# Binding of a minibinder to a viral tail assembly chaperone

The target is a tail assembly chaperone from an unclassified member of the Caudoviricetes.

Target sequence: MELLNRENVKAAFEQIIAQYGEDHEYQRVTREADAPDMGCYYTAPKTDDSAPYQPACIIGHVISIVMPETLKVLGELEDHHACSTGAGNLLDGTWFGFADEEGHVPDAAFTLVADEMDEPLIAAVARAQSIQDDGGTWGEAYAAYRARLAELDTKTEA

Starting binder, a minibinder of 77 residues: SREYWLKLFKALYRKMRRYIRDRGYRLKYDPEELYDILSANGLDIPKAIVAAGNDADGLVREIVRRFGDVMGIEPAQ

Structure prediction before any mutation:
């Protein structure tokens, strides 16, 4: 399975925008009525255990395109915990919100952790998620991704 | 096991390193060394990770606040 990188994330965003339009707004999904503060789920809840998980938020769609086996893992975790975690934590491996009572996460969670992670890419993906979660369109989320990536790349030029 | 918790701690270590770097500093210890140092100074790392949940950034700030003088924080250059 290929890890997220700048090339495949860009292609995934462009595919999503082409399919849904720049003006598309995230349709919030919920898994527990008593915990309404969850802003983003990567997957829609299932009612049929045999069906594949469907992506929900824009970052869930990116993951569905690039890392479809990871989407399945996320769906199971989001259903089990009735919660999720932010994309910054997801991509840097700090999946602490998905830990069981003993602090253990599925081994599959470690397939996203790499010593050479592209920190500007992670921050830009998290920024896109934040724009979506604050009511922005998916076109605005992708624009914020590009702007954030350019900003951080400028800081690292020497 | 310690091996498992060290794997999770490595992710937290990268957040800590970025947090400190953004402020003009660096960490001189590698993840394994820092794990042992923080543990020896009273941080129950597994319990802290579980308690942090979705607030890993808050955990980084708390660790730096409580243990900054023993973490090997040095000026970056």
């Amino acid at each position: 399975m290929e890890l997220l990188n700048r090339e495949n994330v860009k292609a995934a965003f462009e595919q999503i925008i082409a399919q849904y339009g720049e003006d598309h707004e995230y349709q919030r999904v919920t898994r527990e009525a008593d915990a309404p503060d969850m802003g983003c789920y990567y997957t829609a809840p299932k009612t049929d255990d045999s069906a594949p998980y469907q992506p929900a938020c824009i970052i869930g769609h990116v993951i569905s395109i690039v890392m479809p086996e990871t989407l399945k893992v996320l769906g199971e975790l989001e259903d089990h915990h009735a919660c999720s975690t932010g994309a910054g934590n997801l991509l840097d491996g700090t999946w602490f919100g998905f830990a069981d009572e003993e602090g253990h996460v599925p081994d599959a969670a470690f397939t996203l952790v790499a010593d050479e992670m592209d920190e500007p890419l992670i921050a830009a993906v998290a920024r896109a998620q934040s724009i979506q979660d604050d009511g922005g369109t998916w076109g605005e989320a992708y624009a914020a991704y590009r702007a954030r990536l350019a900003e951080l790349d400028t800081k690292t030029e020497a | 096991s310690r091996e498992y918790w060290l794997k999770l701690f490595k992710a937290l270590y990268r957040k800590m390193r970025r947090y400190i770097r953004d402020r003009g500093y660096r960490l001189k210890y590698d993840p394994e060394e820092l794990y042992d140092i923080l543990s020896a100074n009273g941080l129950d790392i597994p319990k802290a990770i579980v308690a942090a949940g979705n607030d890993a950034d808050g955990l980084v700030r708390e660790i730096v606040r409580r243990f900054g003088d023993v973490m090997g924080i040095e000026p970056a250059q």

All structures and changes in binding described here are computed predictions, not measurements.

Candidate 1 changes the binder's Lys7 to Ser and Arg14 to Leu, both in helix 1. The resulting complex is likely looser than that of the parent sequence, the best design so far and here the starting binder. Lys7 originally lies against the target's Phe110, while Arg14 hydrogen-bonds to the backbone of the target's Asp92. The edited binder cannot be placed reliably, and the loss cannot be assigned to either edit. Both are dropped.

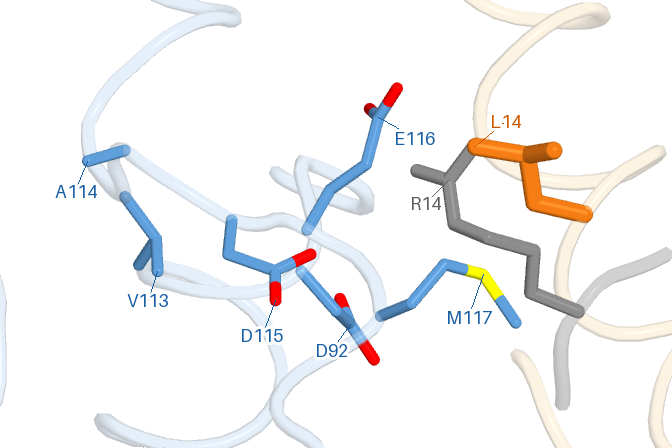
Arg14 to Leu is shown near the target's Asp92 and Met117, with the old side chain in gray, the new one in orange and target residues in blue. Each close-up shows one of several predicted models, with close polar atoms joined by dashes; the text goes by what most predictions agree on, which may be fewer bonds.

Candidate 2 changes Arg21 to Gln, further along helix 1. With this edit, binding is predicted to weaken. The arginine forms a salt bridge with the target's Glu119, which neutral glutamine cannot reproduce. That may explain the loss, although the new complex is too uncertain to inspect. Arg21 stays.

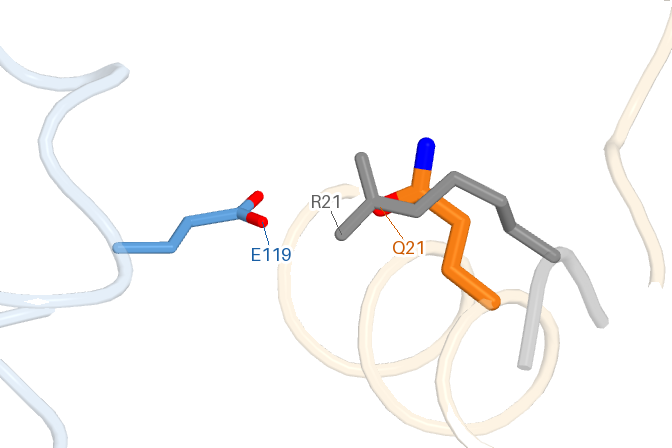
Arg21 to Gln is shown with the target's Glu119.

Candidate 3 changes Leu8 to Val in helix 1. What this edit is predicted to do to binding is strengthen it. Leucine contacts the target's Phe96, Val105 and Phe110. Valine keeps the phenylalanines but loses Val105, and the binder's Tyr4 gives up a hydrogen bond to the backbone of the target's Gly103. These losses do not explain the gain, though a smaller hydrophobic group may sit more easily here. This candidate becomes the parent sequence.

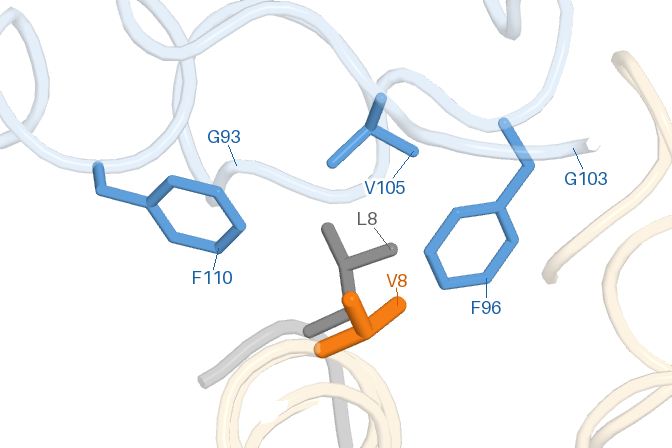
Leu8 to Val is shown among the target's Phe96, Val105 and Phe110.

Candidate 4 changes Lys7 to Arg and, in a binder loop, Gly53 to Ala. The complex is likely much looser than with the parent sequence. Arginine gives up lysine's contact with the target's Phe110 and only grazes its Asp107. Glycine brushes the target's Phe96 and Gly97, whereas alanine makes a backbone hydrogen bond with Gly97. The new bond evidently does not offset the pair's cost, and neither edit is kept.

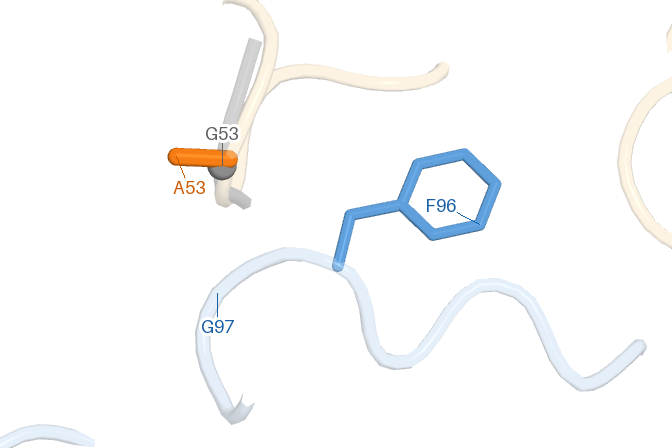
Gly53 to Ala is shown beside the target's Phe96 and Gly97.

Candidate 5 changes Tyr4 to Phe and Val8 to Trp, a turn apart in helix 1. With these edits, predicted binding weakens sharply. In the parent sequence, Tyr4 rests on the target's His104 and hydrogen-bonds to the backbone of its Val105, while Val8 meets the target's Phe96 and Phe110. No dependable arrangement emerges for the candidate. Removing the hydroxyl, crowding the phenylalanines with an indole ring, or both could be responsible. The pair is discarded.

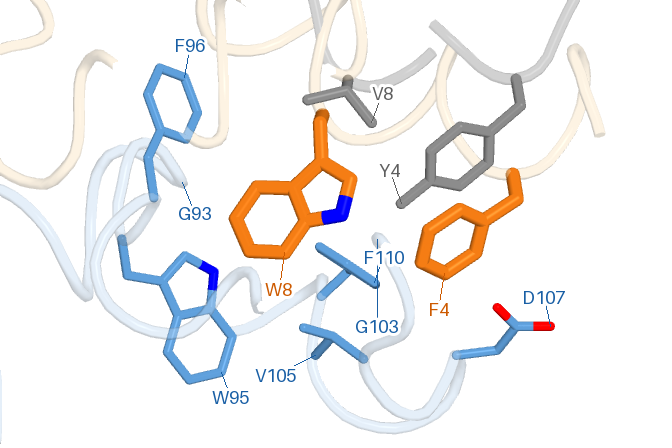
Val8 to Trp and Tyr4 to Phe are shown with the target's Phe96, Gly103, Val105 and Phe110.

Candidate 6 changes Val50 to Thr in helix 3. The expected effect on binding is to weaken it. Valine sits against the target's Gly103, while threonine makes only glancing contact. The side chains are similar in shape, so the loss plausibly comes from exchanging a methyl group for a hydroxyl that finds no partner on the target. Val50 stays.

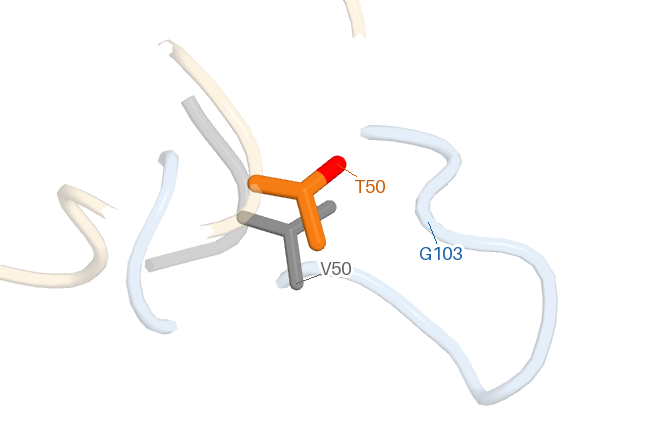
Val50 to Thr is shown beside the target's Gly103.

Candidate 7 changes Ala11 to Gln in helix 1. The complex bearing this edit is likely looser than the parent sequence's. Alanine nestles against the target's Gly93 and Thr94. Glutamine keeps Gly93 but trades Thr94 for Phe110, with no new hydrogen bond to the target. The helix appears to pass close to the target here, suiting a small side chain, and Ala11 is retained.

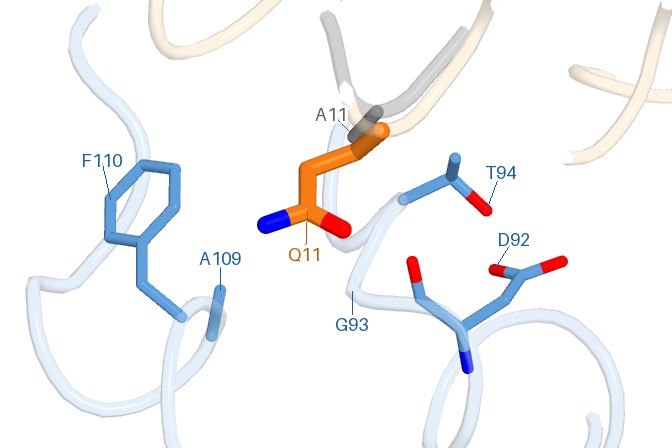
Ala11 to Gln is shown with the target's Gly93, Thr94 and Phe110.

Candidate 8 changes Arg21 to Glu. With this edit, modelled binding weakens. The salt bridge to the target's Glu119 gives way to neighbouring negative charges, and the binder's Ala11 loses contact with the target's Thr94. Together with the glutamine result, this suggests that position 21 benefits from a positive charge. The parent sequence is unchanged.

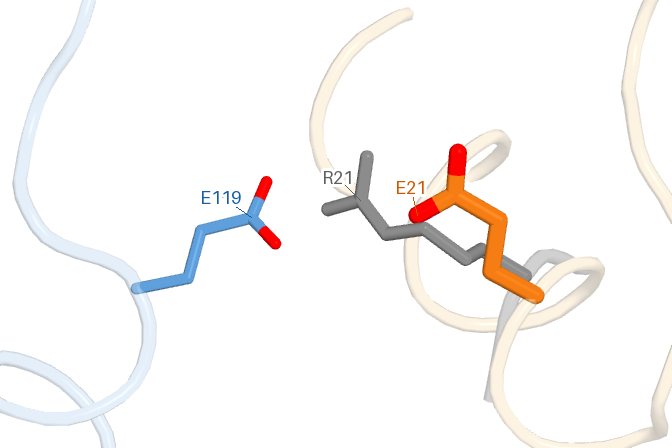
Arg21 to Glu is shown with the target's Glu119.

Candidate 9 changes Arg21 to Lys and, in helix 3, Ile49 to Phe. What the pair is predicted to do to binding is weaken it greatly. Before the edits, Arg21 pairs with the target's Glu119 and Ile49 leans on its Phe96. The placement afterwards is uncertain. Lysine keeps the charge with less reach, and phenylalanine adds bulk, but their effects cannot be separated. Neither is adopted.

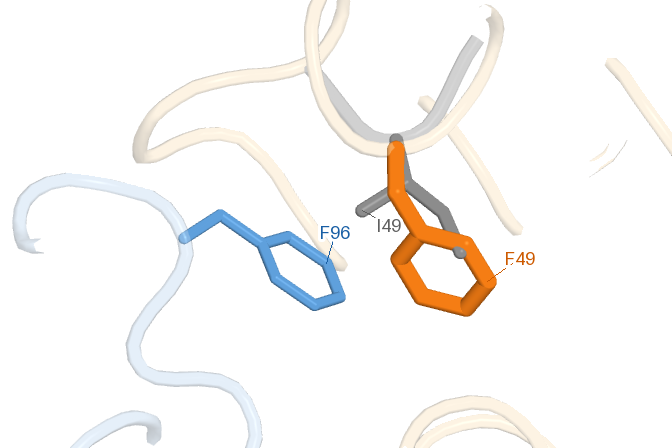
Ile49 to Phe is shown against the target's Phe96.

Candidate 10 changes Arg14 to Gln. The complex is likely far looser than with the parent sequence. Arginine hydrogen-bonds to the backbone of the target's Asp92 and lies along its Met117. Glutamine loses the bond and scarcely reaches Met117, and the binder's Ala11 parts from the target's Thr94. The shorter side chain seems unable to fill either of arginine's roles, so Arg14 remains.

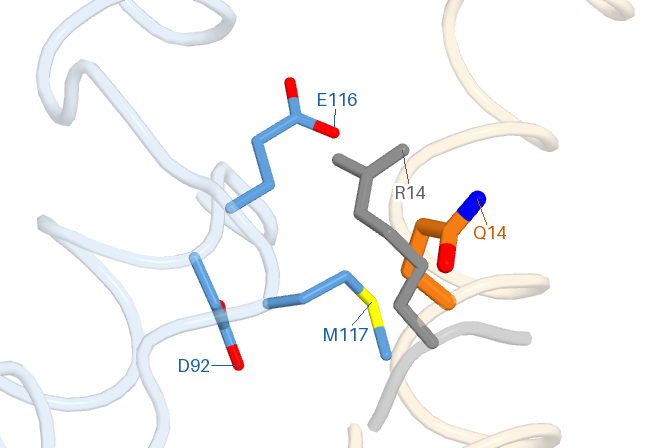
Arg14 to Gln is shown with the target's Asp92 and Met117.

Candidate 11 changes Val8 to Met and Arg18 to Gln, both in helix 1. With these edits, binding is expected to weaken markedly. Methionine adds the target's Val105 to the Phe96 and Phe110 contacts of valine, and the binder's Tyr4 also reaches Phe110. Glutamine, like Arg18, rests against the target's Glu119, but loses the salt bridge to its Asp92. That lost pairing is a plausible cause, though methionine may share the blame. Both edits are set aside.

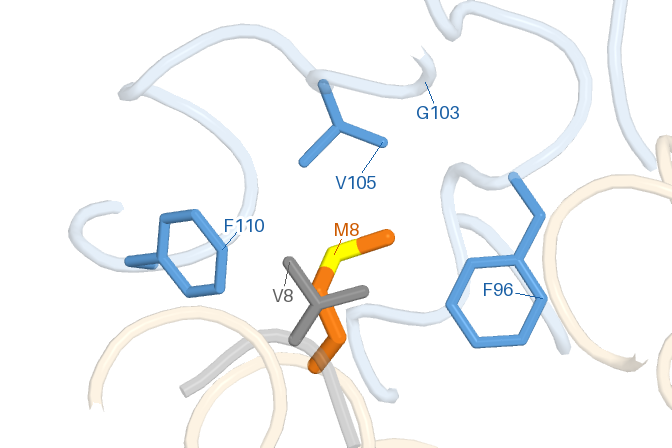
Val8 to Met is shown among the target's Phe96, Val105 and Phe110.

Candidate 12 changes Trp5 to Tyr in helix 1 and returns Val8 to Leu. Their predicted effect is to weaken binding. Tryptophan lies on the target's Gly103, whereas tyrosine lies on its His104 and hydrogen-bonds to the backbone of its Glu102. Leucine keeps the target's Phe96 but exchanges Phe110 for Val105, and the binder's Ala11 leaves the target's Thr94. Since leucine already fared worse than valine, the loss need not reflect on tyrosine. The parent sequence stands.

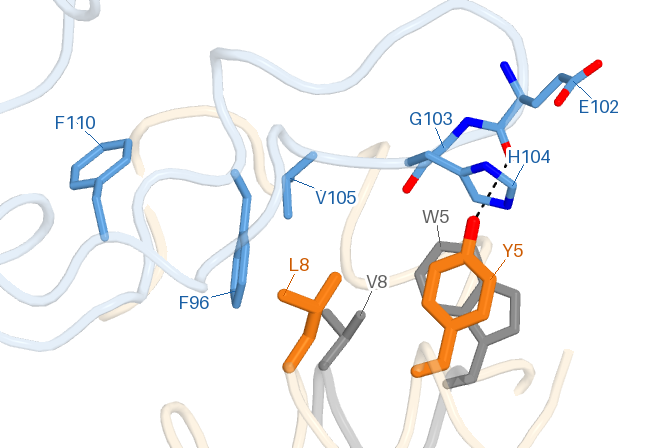
Val8 to Leu and Trp5 to Tyr are shown with the target's Phe96, Glu102, His104, Val105 and Phe110.

Candidate 13 changes Arg14 to Met. The complex is likely looser than with the parent sequence. Methionine preserves the contact with the target's Met117 but cannot donate the hydrogen bond to the backbone of its Asp92. The binder's Ala11 again loses the target's Thr94. The penalty is smaller than for glutamine, suggesting that a long nonpolar chain does part of arginine's work. Arg14 is kept.

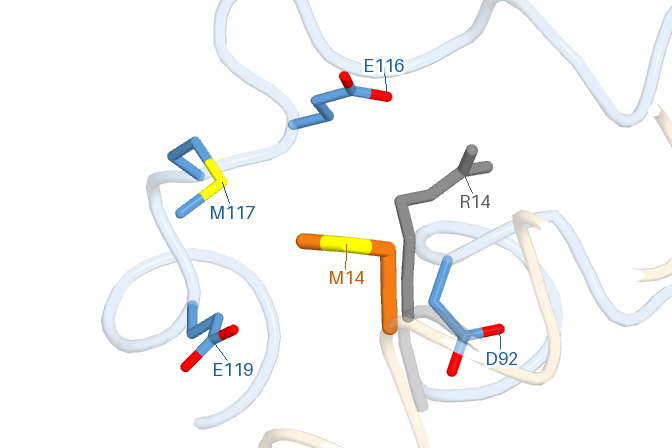
Arg14 to Met is shown with the target's Asp92 and Met117.

Candidate 14 changes Arg18 to Asn. With this edit, predicted binding weakens severely. Arginine forms a salt bridge with the target's Asp92 and rests against its Glu119, while the asparagine variant yields no trustworthy complex. A short, neutral side chain seems poorly suited to this acidic patch, which also fits the result of the pair containing Gln18. Arg18 stays.

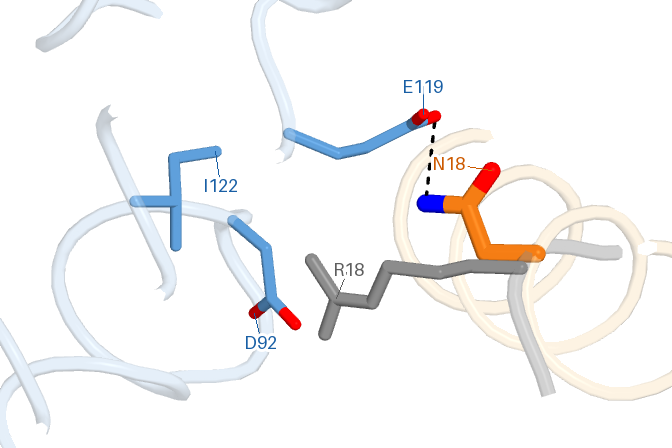
Arg18 to Asn is shown with the target's Asp92 and Glu119.

Candidate 15 changes Leu12 to Met in helix 1. What this edit is expected to do to binding is weaken it. Both side chains contact the target's Phe96. The contact between the binder's Ala11 and the target's Thr94 disappears, but it also does so after unrelated edits, so the contacts offer little explanation. Branched leucine may simply fit the ring better, and it is retained.

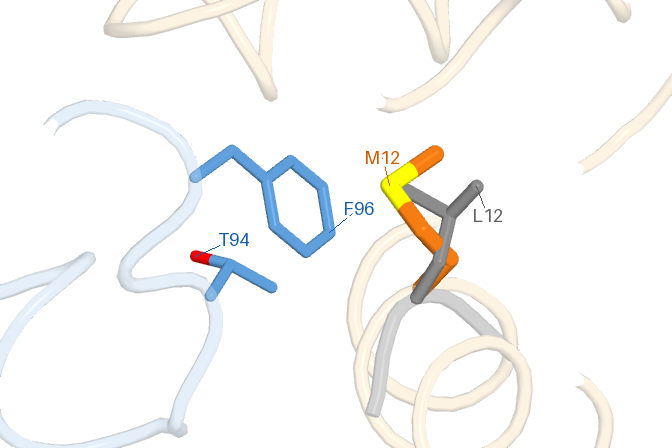
Leu12 to Met is shown with the target's Thr94 and Phe96.

Candidate 16 changes Lys7 to Phe. The complex is likely much looser than with the parent sequence. Lysine lies against the target's Phe110, and although another aromatic ring could in principle do the same, the edited binder has no well-defined position. A slender, flexible chain may suit this spot, though the serine and arginine variants, which carry other edits, do not settle the point. Lys7 remains.

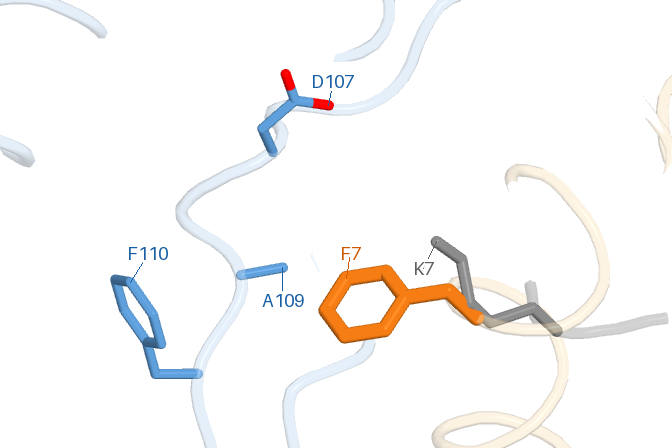
Lys7 to Phe is shown near the target's Asp107 and Phe110.

Candidate 17 changes Gly53 to Tyr. With this edit, modelled binding weakens greatly. The loop glycine lightly touches the target's Phe96 and Gly97, and with tyrosine the complex cannot be modelled dependably. The loop may lack room for a side chain or need a backbone shape that favors glycine. Either reading also fits the pair containing Ala53. Gly53 is kept.

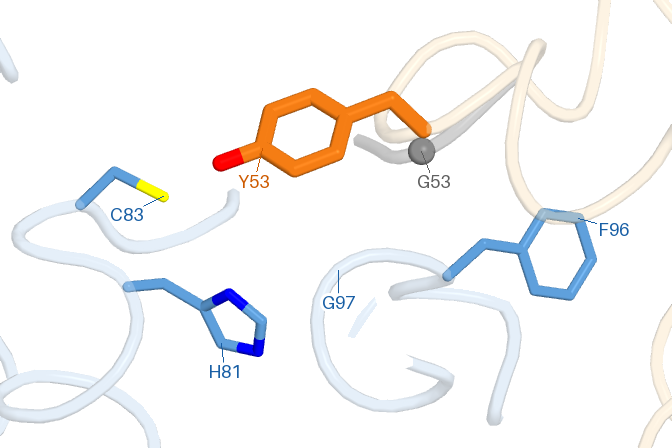
Gly53 to Tyr is shown with the target's His81, Cys83, Phe96 and Gly97.

Candidate 18 changes Asp22 to Glu in helix 1. Its predicted effect is to strengthen binding. Neither side chain makes lasting contact with the target, so the contacts do not explain the gain. Glutamate generally favors helices more than aspartate does and may steady the one bearing the binder's Arg18 and Arg21. This candidate becomes the parent sequence, carrying Val8 and Glu22.

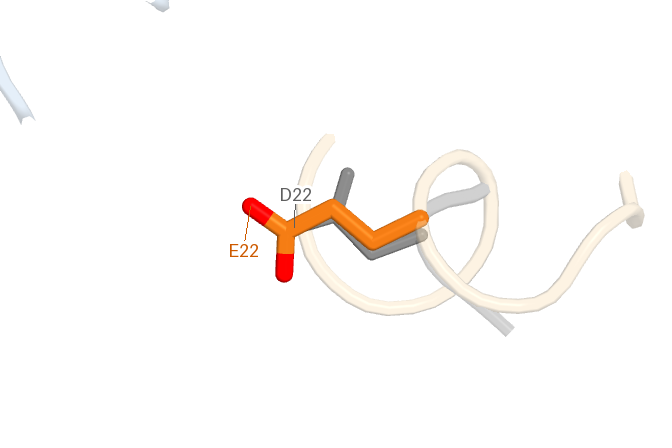
Asp22 to Glu is shown, with no target residue near enough to be drawn.

Candidate 19 changes Trp5 to Tyr and, in helix 4, Ala56 to Pro. The complex is likely tighter than with the parent sequence. Tryptophan here only skims the target's Gly103 and His104, while tyrosine lies against both and hydrogen-bonds to His104 and the backbone of Glu102. Proline keeps alanine's contacts with the target's Thr94 and Phe96 and adds its Asn89. Nearby, the binder's Ile49 gains the target's Gly103, and Val50 moves from that glycine to the target's Glu101. The binder's Gly53 gains a backbone hydrogen bond with the target's Gly97, while the binder's Asn54 loses one with the target's Asn89. Both edits are kept, though neither can be credited alone.

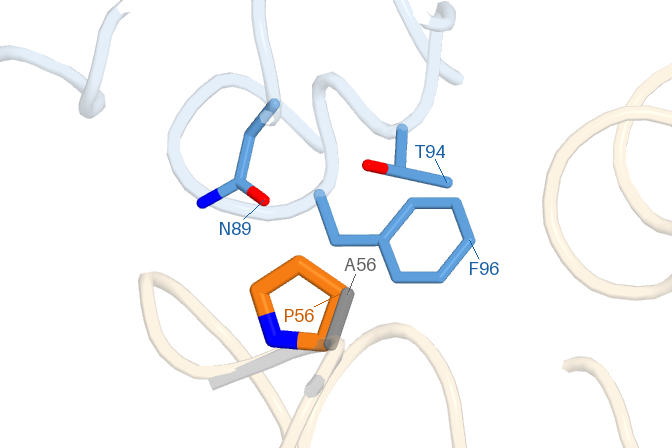
Ala56 to Pro is shown with the target's Asn89, Thr94 and Phe96.

Candidate 19 is the best design overall, combining Trp5 to Tyr, Leu8 to Val, Asp22 to Glu and Ala56 to Pro. Its interface is modelled with confidence, and it is predicted to bind far better than the starting binder.

Final sequence: SREYYLKVFKALYRKMRRYIRERGYRLKYDPEELYDILSANGLDIPKAIVAAGNDPDGLVREIVRRFGDVMGIEPAQ

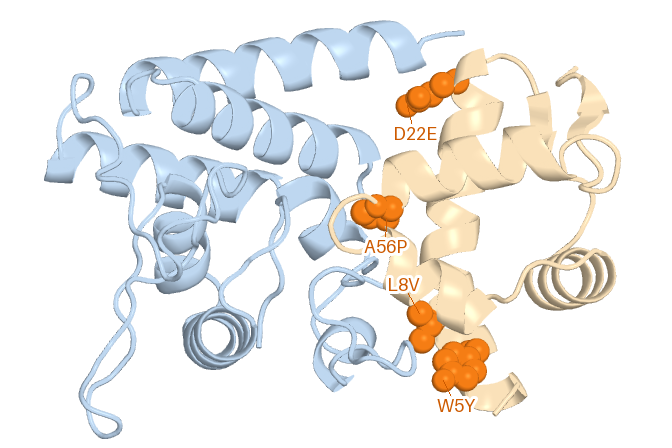
The final complex is shown with the target in pale blue, the binder in pale orange and the side chains that differ from the start as orange spheres.

Against this target, the predictions favor modestly sized nonpolar side chains around its Phe96, supplied by the binder's Val8, Leu12, Ile49, Pro56 and Leu59. The binder's Val8 and Lys7 also cover the target's Phe110. Small residues are preferred at binder positions 11 and 53, which approach the target's Gly93 and Gly97. Along the target's loop from Glu101 to Val105, the best design places nonpolar Val50 and the hydrogen-bonding aromatics Tyr4 and Tyr5, although Tyr5 gains only in company with Pro56.

The predictions also favor long, positive side chains facing the target's Asp92 and Glu119. The binder's Lys15 and Arg18 pair with the former and Arg21 with the latter, while Arg14 lies along the target's Met117. Away from the interface, glutamate is preferred to aspartate at binder position 22. The edits to avoid are those that neutralize these arginines or reverse the charge at position 21, put large rings at positions 7 or 53, or bring polar groups to positions 11 or 50. Extra bulk at positions 8 and 49 is also suspect, though the evidence comes mostly from paired edits.